# Fitting an antibody to a DUF6883 protein surface

How can an antibody cover exposed hydrophobic side chains while accommodating the charges of both signs around them? That was the problem posed by this site on a bacterial DUF6883 domain-containing protein, where valine-bearing strands lay among loops and helices. Every structure and binding outcome described here was computed, and none was measured.

Target sequence: MGFLVPRSKLTEYLLNPRHPEGGSKARFFLSRGFPVDAPEVLEAALLAHAQAAQEVQRRPGLYGDGEVLVLRGPLVCPTGPVLLQSVWYRGEGEDTFRLVTAYPWREK

Starting antibody Fv: VH: QVQLVQSGAEVKKPGSSVKVSCKASGYIDPLRITHWVRQAPGQGLEWMGIIIPALGKIYYNQRFKGRVTITADESTSTAYMELSSLRSEDTAVYYCAREHLLKDEIQYWGQGTLVTVSS VL: DIVMTQTPLSLSVTPGQPASISCRSSQSLVSSRGDLLLHWYLQKPGQSPQLLIYKASNRYSGVPDRFSGSGSGTDFTLKISRVEAEDVGVYYCMQIVRNPPTFGQGTKLEIK

Here is the predicted structure of the unmutated complex.
């Protein structure tokens, strides 16, 4: 099962604290030690998380298009591991899941 | 809490176009999908289309045959719906509404935008 | 398109009495995950629609327990056990199992 983190998702969203929709997520990743000037560090951590994480939900994409995958598991940060939930999307006819979003997860 | 604020009422001539905006405030979640729904006076609800910015996907109701264009501006958390080649039958209140990608239900609606097409 | 047919199209109810609204779909509303993707909305006079019941039978947050939904496959019912003045408006069923999403015609509820 293949995973891809688009570079724009790293630089414009997850590591951009001024993003109107993702700013709080970016502040989280920066606070865990991920450098803004080396986005490949967060990329590698997210890919490792995806390979090791538990599938908590899988569902068809909306309106008959693709597939959504929700994963939960450790993200190894420079400051130590945290529990992460991530959402991935695979388009119709594709075999690679692209990252949609990711955020810290706390057990209820 | 999510709030959806739409642009103000418009009066348009037949054959022109209208562009309605829908700005989200409060918590903004990329898993949210923006629907556009209209309601002609005294009539029911009619779905027009959706945009899912996080997935780069837009779907239209084919009944409008390309007259509808839905876009989004991520930097301002604003979605837009443009309806072209307006006719008197397009007089309606236009709503934006938000669905959560993982729940398959629309939870929040904008206040509506009245568009009047008069000859 | 999936056709959603509501009956009745209008109801006049004495306060405190029950009301029942039917919604029938031209095709099954069961999703591939087994969910019934049929939702009920109330549009009060001069207001936007608001969600009442999702997935046929689940009350949305803040909806009074006098509202209940039931049904399966193609036949669905919304019930109000004791109608109150604040329940006035137009009730719509909606499906999102197949593109395009579609609504019933609406049922206008009035107080006698």
């Amino acid at each position: 099962m293949g995973f891809l983190v688009p570079r724009s998702k790293l630089t414009e969203y997850l590591l951009n604290p001024r993003h109107p929709e993702g700013g709080s997520k970016a502040r989280f990743f920066l606070s865990r030690g991920f450098p803004v000037d080396a986005p490949e560090v967060l990329e590698a951590a997210l890919l490792a998380h995806a390979q090791a994480a538990q599938e908590v939900q899988r569902r068809p994409g909306l309106y008959g298009d693709g597939e959504v995958l929700v994963l939960r598991g450790p993200l190894v940060c420079p400051t130590g591991p945290v529990l992460l939930q991530s959402v991935w999307y695979r388009g119709e006819g594709e075999d690679t899941f692209r990252l949609v979003t990711a955020y810290p997860w706390r057990e209820k | 809490q999510v709030q959806l604020v739409q642009s103000g009422a418009e009066v348009k001539k037949p054959g022109s176009s209208v562009k309605v905006s829908c700005k989200a405030s409060g918590y903004i979640d990329p898993l949210r999908i923006t629907h556009w729904v209209r309601q002609a006076p005294g009539q029911g609800l009619e779905w027009m289309g959706i945009i899912i910015p996080a997935l780069g996907k837009i779907y239209y109701n084919q009944r409008f045959k390309g007259r509808v264009t839905i876009t989004a501006d991520e930097s301002t958390s604003t979605a837009y719906m443009e309806l072209s080649s307006l006719r008197s039958e397009d007089t309606a209140v236009y709503y934006c509404a938000r669905e959560h990608l993982l729940k398959d239900e629309i939870q929040y609606w904008g206040q509506g935008t009245l568009v009047t097409v008069s000859s | 398109d999936i056709v959603m047919t509501q009956t009745p199209l209008s109801l006049s109810v004495t306060p405190g009495q029950p009301a029942s609204i039917s919604c029938r779909s031209s095709q099954s509303l069961v999703s591939s995950r087994g969910d019934l993707l049929l939702h009920w909305y109330l549009q009060k006079p001069g207001q936007s629609p608001q969600l009442l019941i999702y997935k046929a039978s689940n009350r949305y947050s803040g909806v009074p327990d006098r509202f209940s939904g039931s049904g399966s496959g193609t036949d669905f019912t919304l019930k109000i056990s004791r109608v109150e003045a604040e329940d006035v408006g137009v009730y719509y069923c909606m499906q999102i199992v197949r593109n395009p999403p579609t609504f019933g015609q609406g049922t206008k509820l009035e107080i006698k």

Antibody residues carry the prefix H: or L: for the heavy or light chain, and target residues have none. Numbering is sequential along each chain. Each mutant was made from, and compared with, the working design, meaning the best so far.

## The R59 strand and the Y63 loop

The first mutant combined H:Y59F, H:L102V and L:R33L and was a large predicted loss. Originally, H:Y59 lay against Y63, H:L102 touched V70 and hydrogen-bonded to R59 through its backbone, and L:R33 rested on R59 and P60. The mutant could not be placed reliably, so its contacts offered no explanation.

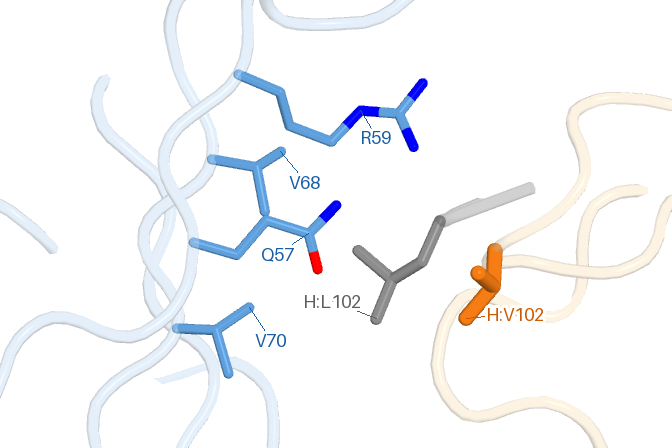
H:L102V is overlaid on the earlier pose, with the old side chain gray, the new one orange, and target residues Q57, R59, V68 and V70 blue. The close-ups each come from a single predicted structure, whose polar contacts are dashed; some don't hold up in repeat predictions, and the text doesn't count them.

With H:I50V, H:L101F and L:P101F, the modelled interface deteriorated. The shorter H:V50 hardly reached Y63, and H:F101 kept the contact with V68 but lost a backbone hydrogen bond to R59. L:F101 still met Y63. Either weakened contact may have contributed.

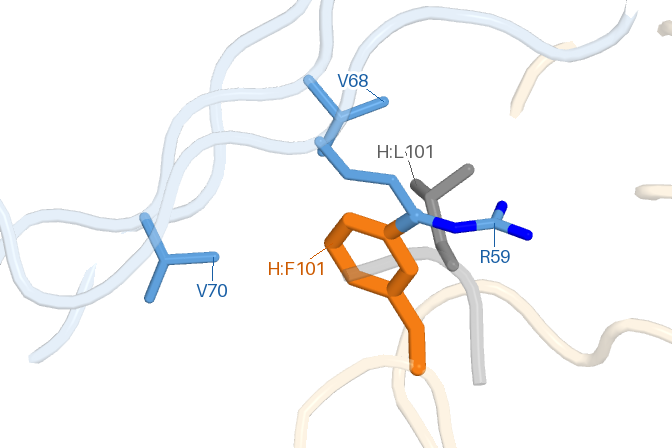
H:L101F is shown near R59, V68 and V70, with the old binder overlaid on the new pose.

H:L31V, L:S31N and L:R33N together gave a predicted gain and were carried forward. In CDR-L1, L:N33 kept the packing on P60 without holding a positive charge beside R59, which plausibly relieved repulsion. L:N31 grazed P60, while H:V31 traded V87 for V100 and retained T101. Elsewhere, E21 gained a hydrogen bond from H:S77 and lost its acidic neighbour H:E74.

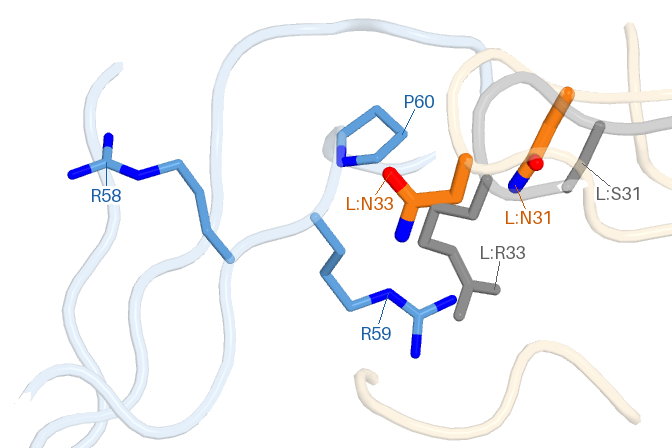
L:R33N and L:S31N are shown beside R58, R59 and P60.

The mutant with H:P30N, L:I96F and L:P101L was a much poorer predicted binder. H:P30 had packed against Y13 and T101, whereas asparagine only skimmed that area. L:F96 lost faint contacts with L62 and Y63, and L:L101 stayed on Y63. Removing two prolines may also have loosened the loops.

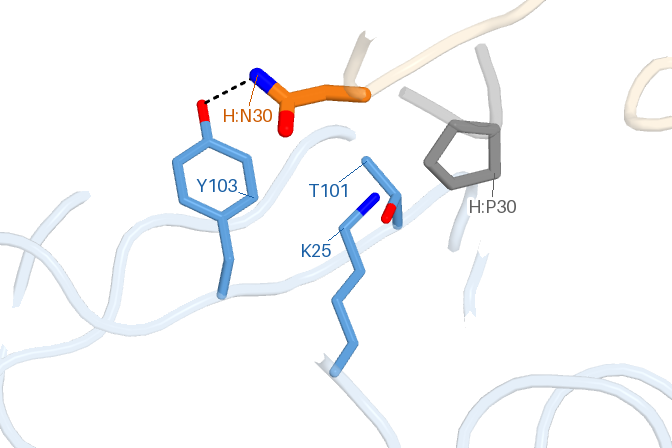
H:P30N is shown near K25, T101 and Y103, with the old binder overlaid on the new pose.

## Around L62, D65 and Y89

Pairing H:I50V with H:K57E was expected to hurt greatly. In CDR-H2, H:I50 had covered L62 and Y63, while H:K57 had formed a salt bridge with D65 and leaned on Y89. No dependable pose emerged, but a glutamate facing D65 would probably turn attraction into repulsion.

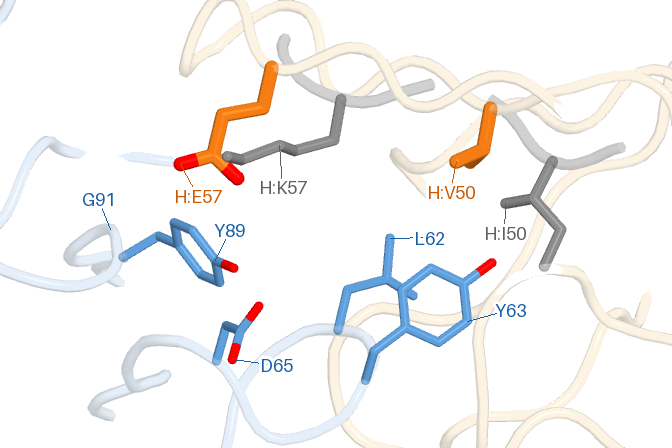
H:K57E and H:I50V are shown with L62, Y63, D65 and Y89.

With H:E99Q and L:I96T, the modelled interface improved, and both entered the working design. H:Q99 brushed L62 as the glutamate had, and L:T96 kept only a light touch on Y63. These contacts explained little, although a neutral amide is generally less costly to shield from water than a carboxylate. L:K55 also no longer sat near the similarly charged R59, but H:E74 returned to E21.

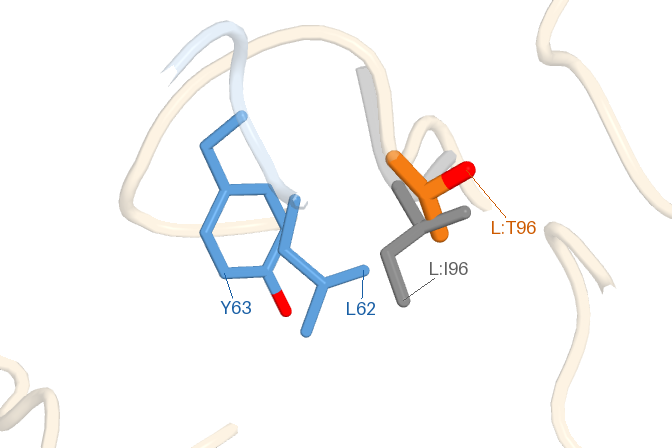
L:I96T is shown next to L62 and Y63.

H:I50W, H:L55E and L:P101Y were predicted to destabilize the complex severely. H:L55 had rested on Y89 and V100, with H:I50 and L:P101 bordering Y63. The mutant had no reliable pose. Charge on a hydrophobic patch and crowding around Y63 were both possible causes.

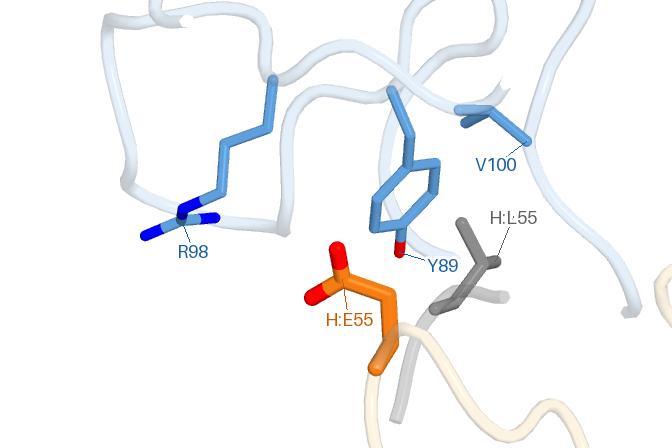
H:L55E is shown with Y89, R98 and V100.

## The strand face from V70 to Y103

A predicted gain followed from H:P30I, H:V31L and L:T96S, and all were kept, returning H:31 to its starting leucine. H:I30 only grazed T101, H:L31 lacked the valine's steady contact with T101, and L:S96 remained at the edge of Y63. The contacts did not account for the improvement.

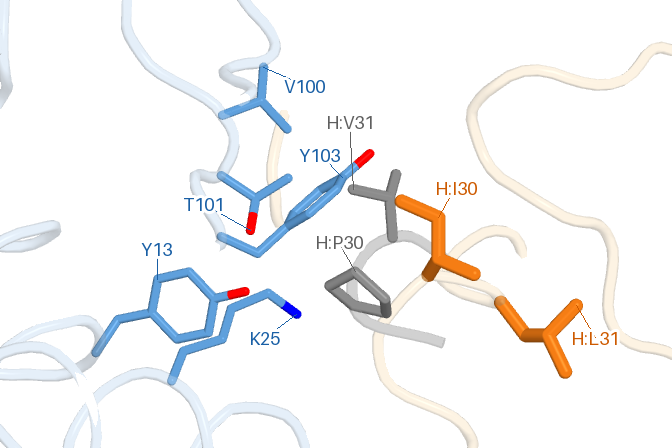
H:P30I and H:V31L are shown among Y13, K25, V100, T101 and Y103.

Under H:I33Y, H:I50L and H:L102Y, the modelled interface deteriorated sharply. H:Y102 retained the leucine's contacts with R59, V70 and V87 and even added a hydrogen bond to Y103. H:Y33 and H:L50 both met L62, although H:I52 lost it. An added hydrogen bond was thus no guarantee of a better prediction.

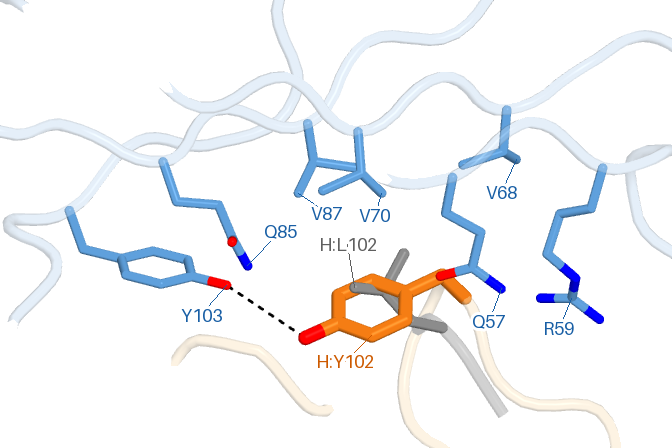
H:L102Y is shown with R59, V70, V87 and Y103.

H:L102Y appeared again, now with L:S96A, and brought a large predicted loss. The tyrosine kept V87 and the backbone bond to R59 but lost V70, while L:A96 brushed Y63 much as serine had. Together with the earlier valine and tyrosine mutants, this suggested that leucine's shape suited H:102, though that position was never changed alone.

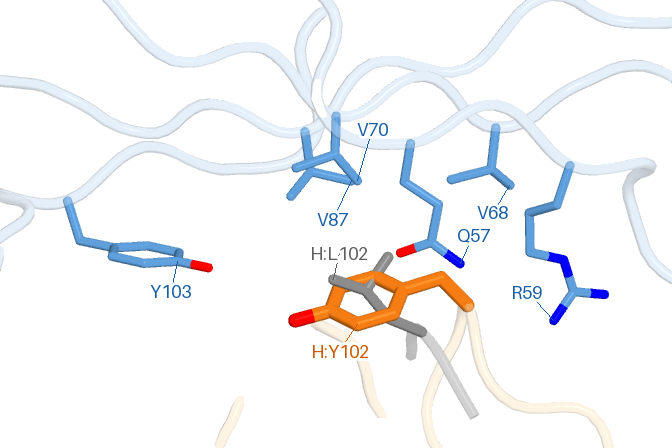
H:L102Y is shown against V68, V70 and V87, with R59 nearby.

## The flanks at K25 and P60

H:I30Q, H:I33M and L:N33W left predicted binding essentially unchanged and were not kept. H:Q30 hydrogen-bonded to Y13, K25 and the backbone of E21, and H:M33 stayed on L62. L:W33 spread across R58, R59 and P60 but gave up a hydrogen bond to the R58 backbone. Gains and losses may have cancelled.

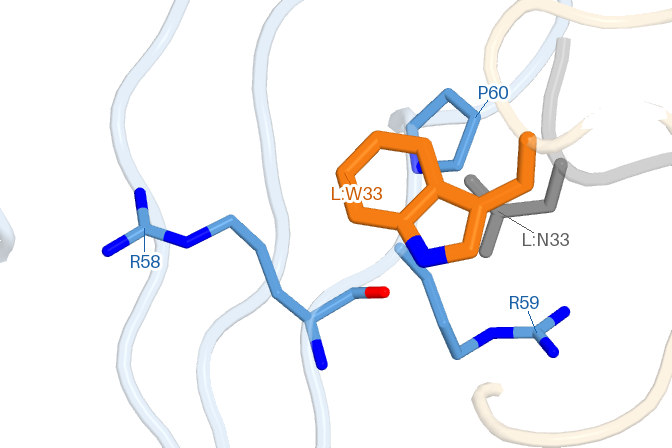
L:N33W is shown alongside R58, R59 and P60.

Combining H:D29Y, H:R32I and L:N33Q produced a poorer predicted binder. In CDR-H1, H:D29 had made a salt bridge with K25, and both it and H:R32 had hydrogen-bonded to Y13. Those interactions vanished. Since L:Q33 preserved the bond to the R58 backbone, the heavy-chain replacements seemed the likelier cause.

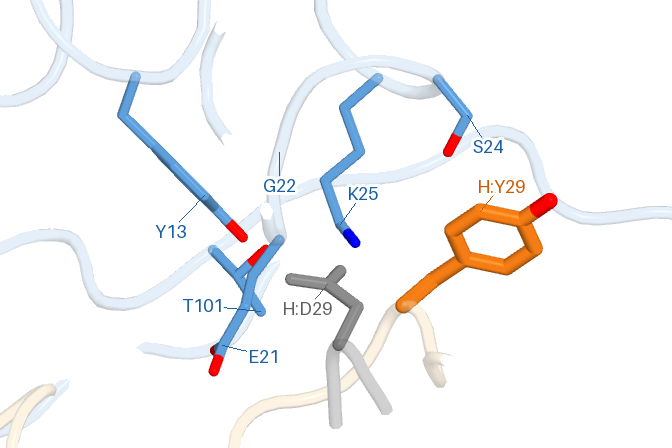
H:D29Y is shown near Y13, E21 and K25.

The set H:D29K, L:N31Y and L:N33M was expected to hurt. H:K29 lost the links to Y13 and K25, consistent with putting a positive charge near a lysine, and L:M33 made no lasting contact. L:Y31 packed against P60 and bonded to the backbones of G61 and G64, apparently without making up the difference.

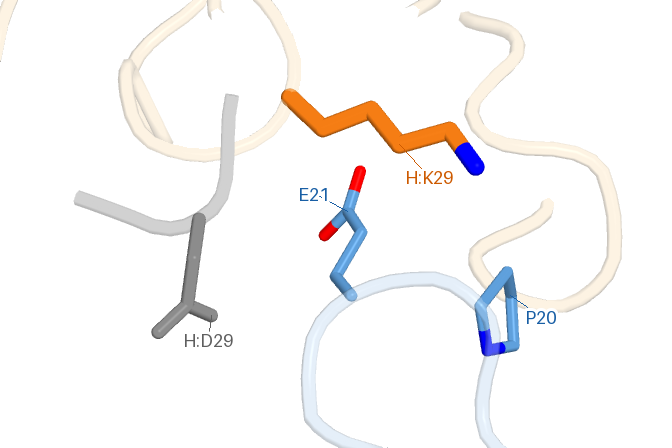
H:D29K is shown near P20 and E21, with the old binder overlaid on the new pose.

H:K103Y with L:S32Y was predicted to destabilize the complex strongly. L:Y32 gained a hydrogen bond to R59 and packing on R59 and P60. However, H:103 lost its backbone bond to R59, and L:N33 lost its bond to R58. The new contacts may have come at the expense of a better arrangement.

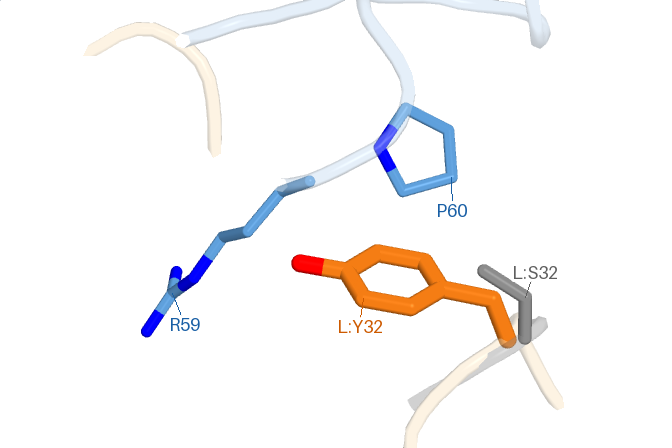
L:S32Y is shown beside R59 and P60, with the old binder overlaid on the new pose.

The modelled interface held level with H:D29E and H:L101I, so the working design stood. H:E29 had no stable contact, H:I101 moved from V100 to V68, and H:L102 lost V87. Given the tyrosine and lysine mutants, negative charge at H:29 may have mattered more than the exact salt bridge.

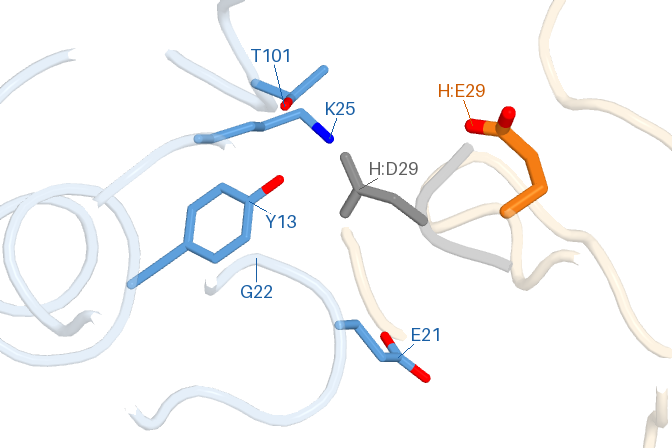
H:D29E is shown with Y13, E21, K25 and T101.

## The tyrosines Y89 and Y63

H:I28Y, H:L55M and H:K103D amounted to a predicted loss. H:Y28 added a hydrogen bond to E21, and H:M55 preserved the packing on Y89 and V100. H:D103, despite a charge complementary to R59, scarcely reached it. Both replacements tried at H:103 lost the backbone bond to R59, a plausible shared weakness.

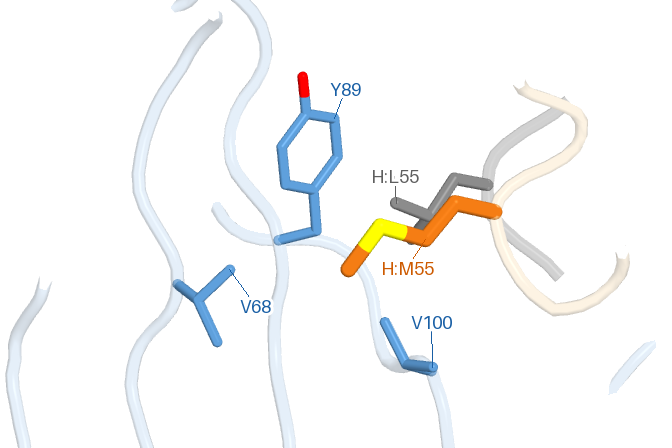
H:L55M is shown with V68, Y89 and V100.

With H:R32L, H:K57F and L:P101M, the modelled interface deteriorated. H:L32 lost the hydrogen bond to Y13, H:F57 exchanged the D65 salt bridge and Y89 for packing on L62 and Y63, and L:M101 moved from Y63 to L62. The whole pose shifted, and H:I33, H:I50 and H:I52 lost their packing on that loop, making the cause hard to assign.

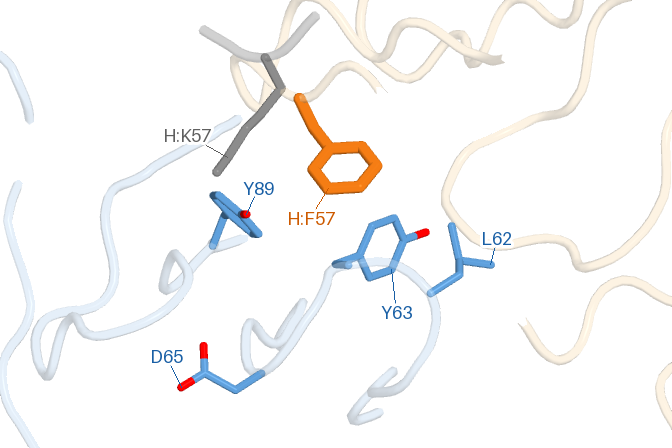
H:K57F is shown among L62, Y63, D65 and Y89.

H:I52V, L:S96T and L:N99L made no appreciable predicted difference and were not adopted. H:V52 drew back from L62, but H:Y59 gained contact there, perhaps compensating. L:T96 still grazed Y63, and L:L99 lay against it as asparagine had.

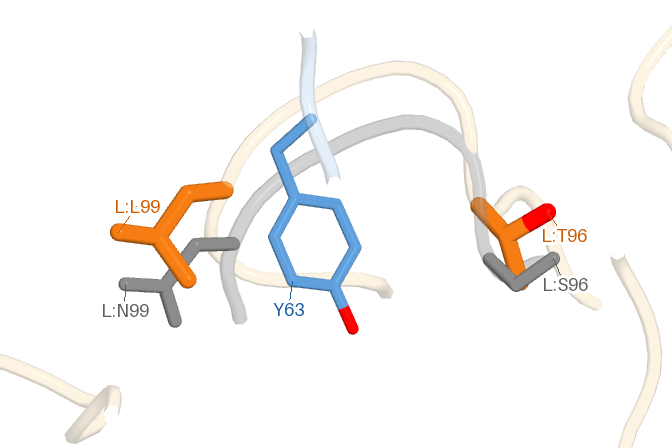
L:N99L and L:S96T are shown beside Y63.

## The whole interface

The best design overall was the working design established by H:P30I, H:V31L and L:T96S. It was a far better predicted binder than the start, from which it differed by H:P30I, H:E99Q, L:S31N, L:R33N and L:I96S.

Final sequence: VH: QVQLVQSGAEVKKPGSSVKVSCKASGYIDILRITHWVRQAPGQGLEWMGIIIPALGKIYYNQRFKGRVTITADESTSTAYMELSSLRSEDTAVYYCARQHLLKDEIQYWGQGTLVTVSS VL: DIVMTQTPLSLSVTPGQPASISCRSSQSLVNSNGDLLLHWYLQKPGQSPQLLIYKASNRYSGVPDRFSGSGSGTDFTLKISRVEAEDVGVYYCMQSVRNPPTFGQGTKLEIK

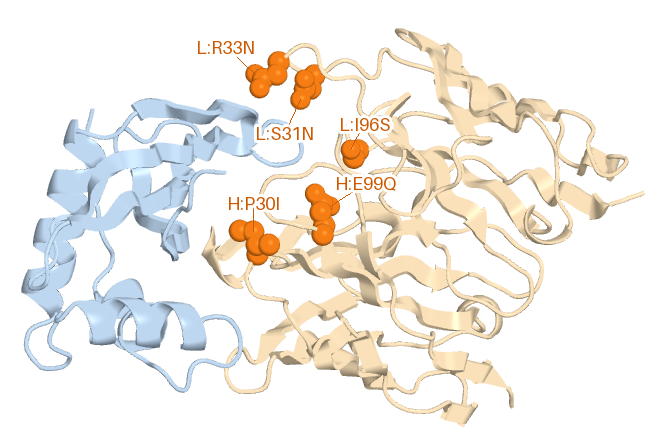
The final complex is shown with the target pale blue, the binder pale orange, and side chains that differ from the start as orange spheres.

The predictions favored a hydrophobic centre built largely from medium-sized aliphatic side chains: H:L102 on V70 and V87, H:L55 on Y89 and V100, and H:I33, H:I50, H:I52 and L:P101 around L62 and Y63. Around it they favored complementary charges, with H:K57 at D65, H:D104 at R59, H:R98 at E21 and an acid at H:29 near K25. The preferred design also kept backbone bonds from H:L102 and H:K103 to R59, a hydrogen bond from H:R32 to Y13, neutral residues at L:33 and H:99, and a small polar one at L:96.

The predictions disfavored mutants that reshaped H:I50 or H:L102, enlarged L:P101, put an acid at H:55, or replaced H:R32, H:K57 or H:K103. Because replacements always came in groups, these preferences remained inferences, but preserving the existing fit and charge pairing generally fared better than adding aromatic bulk.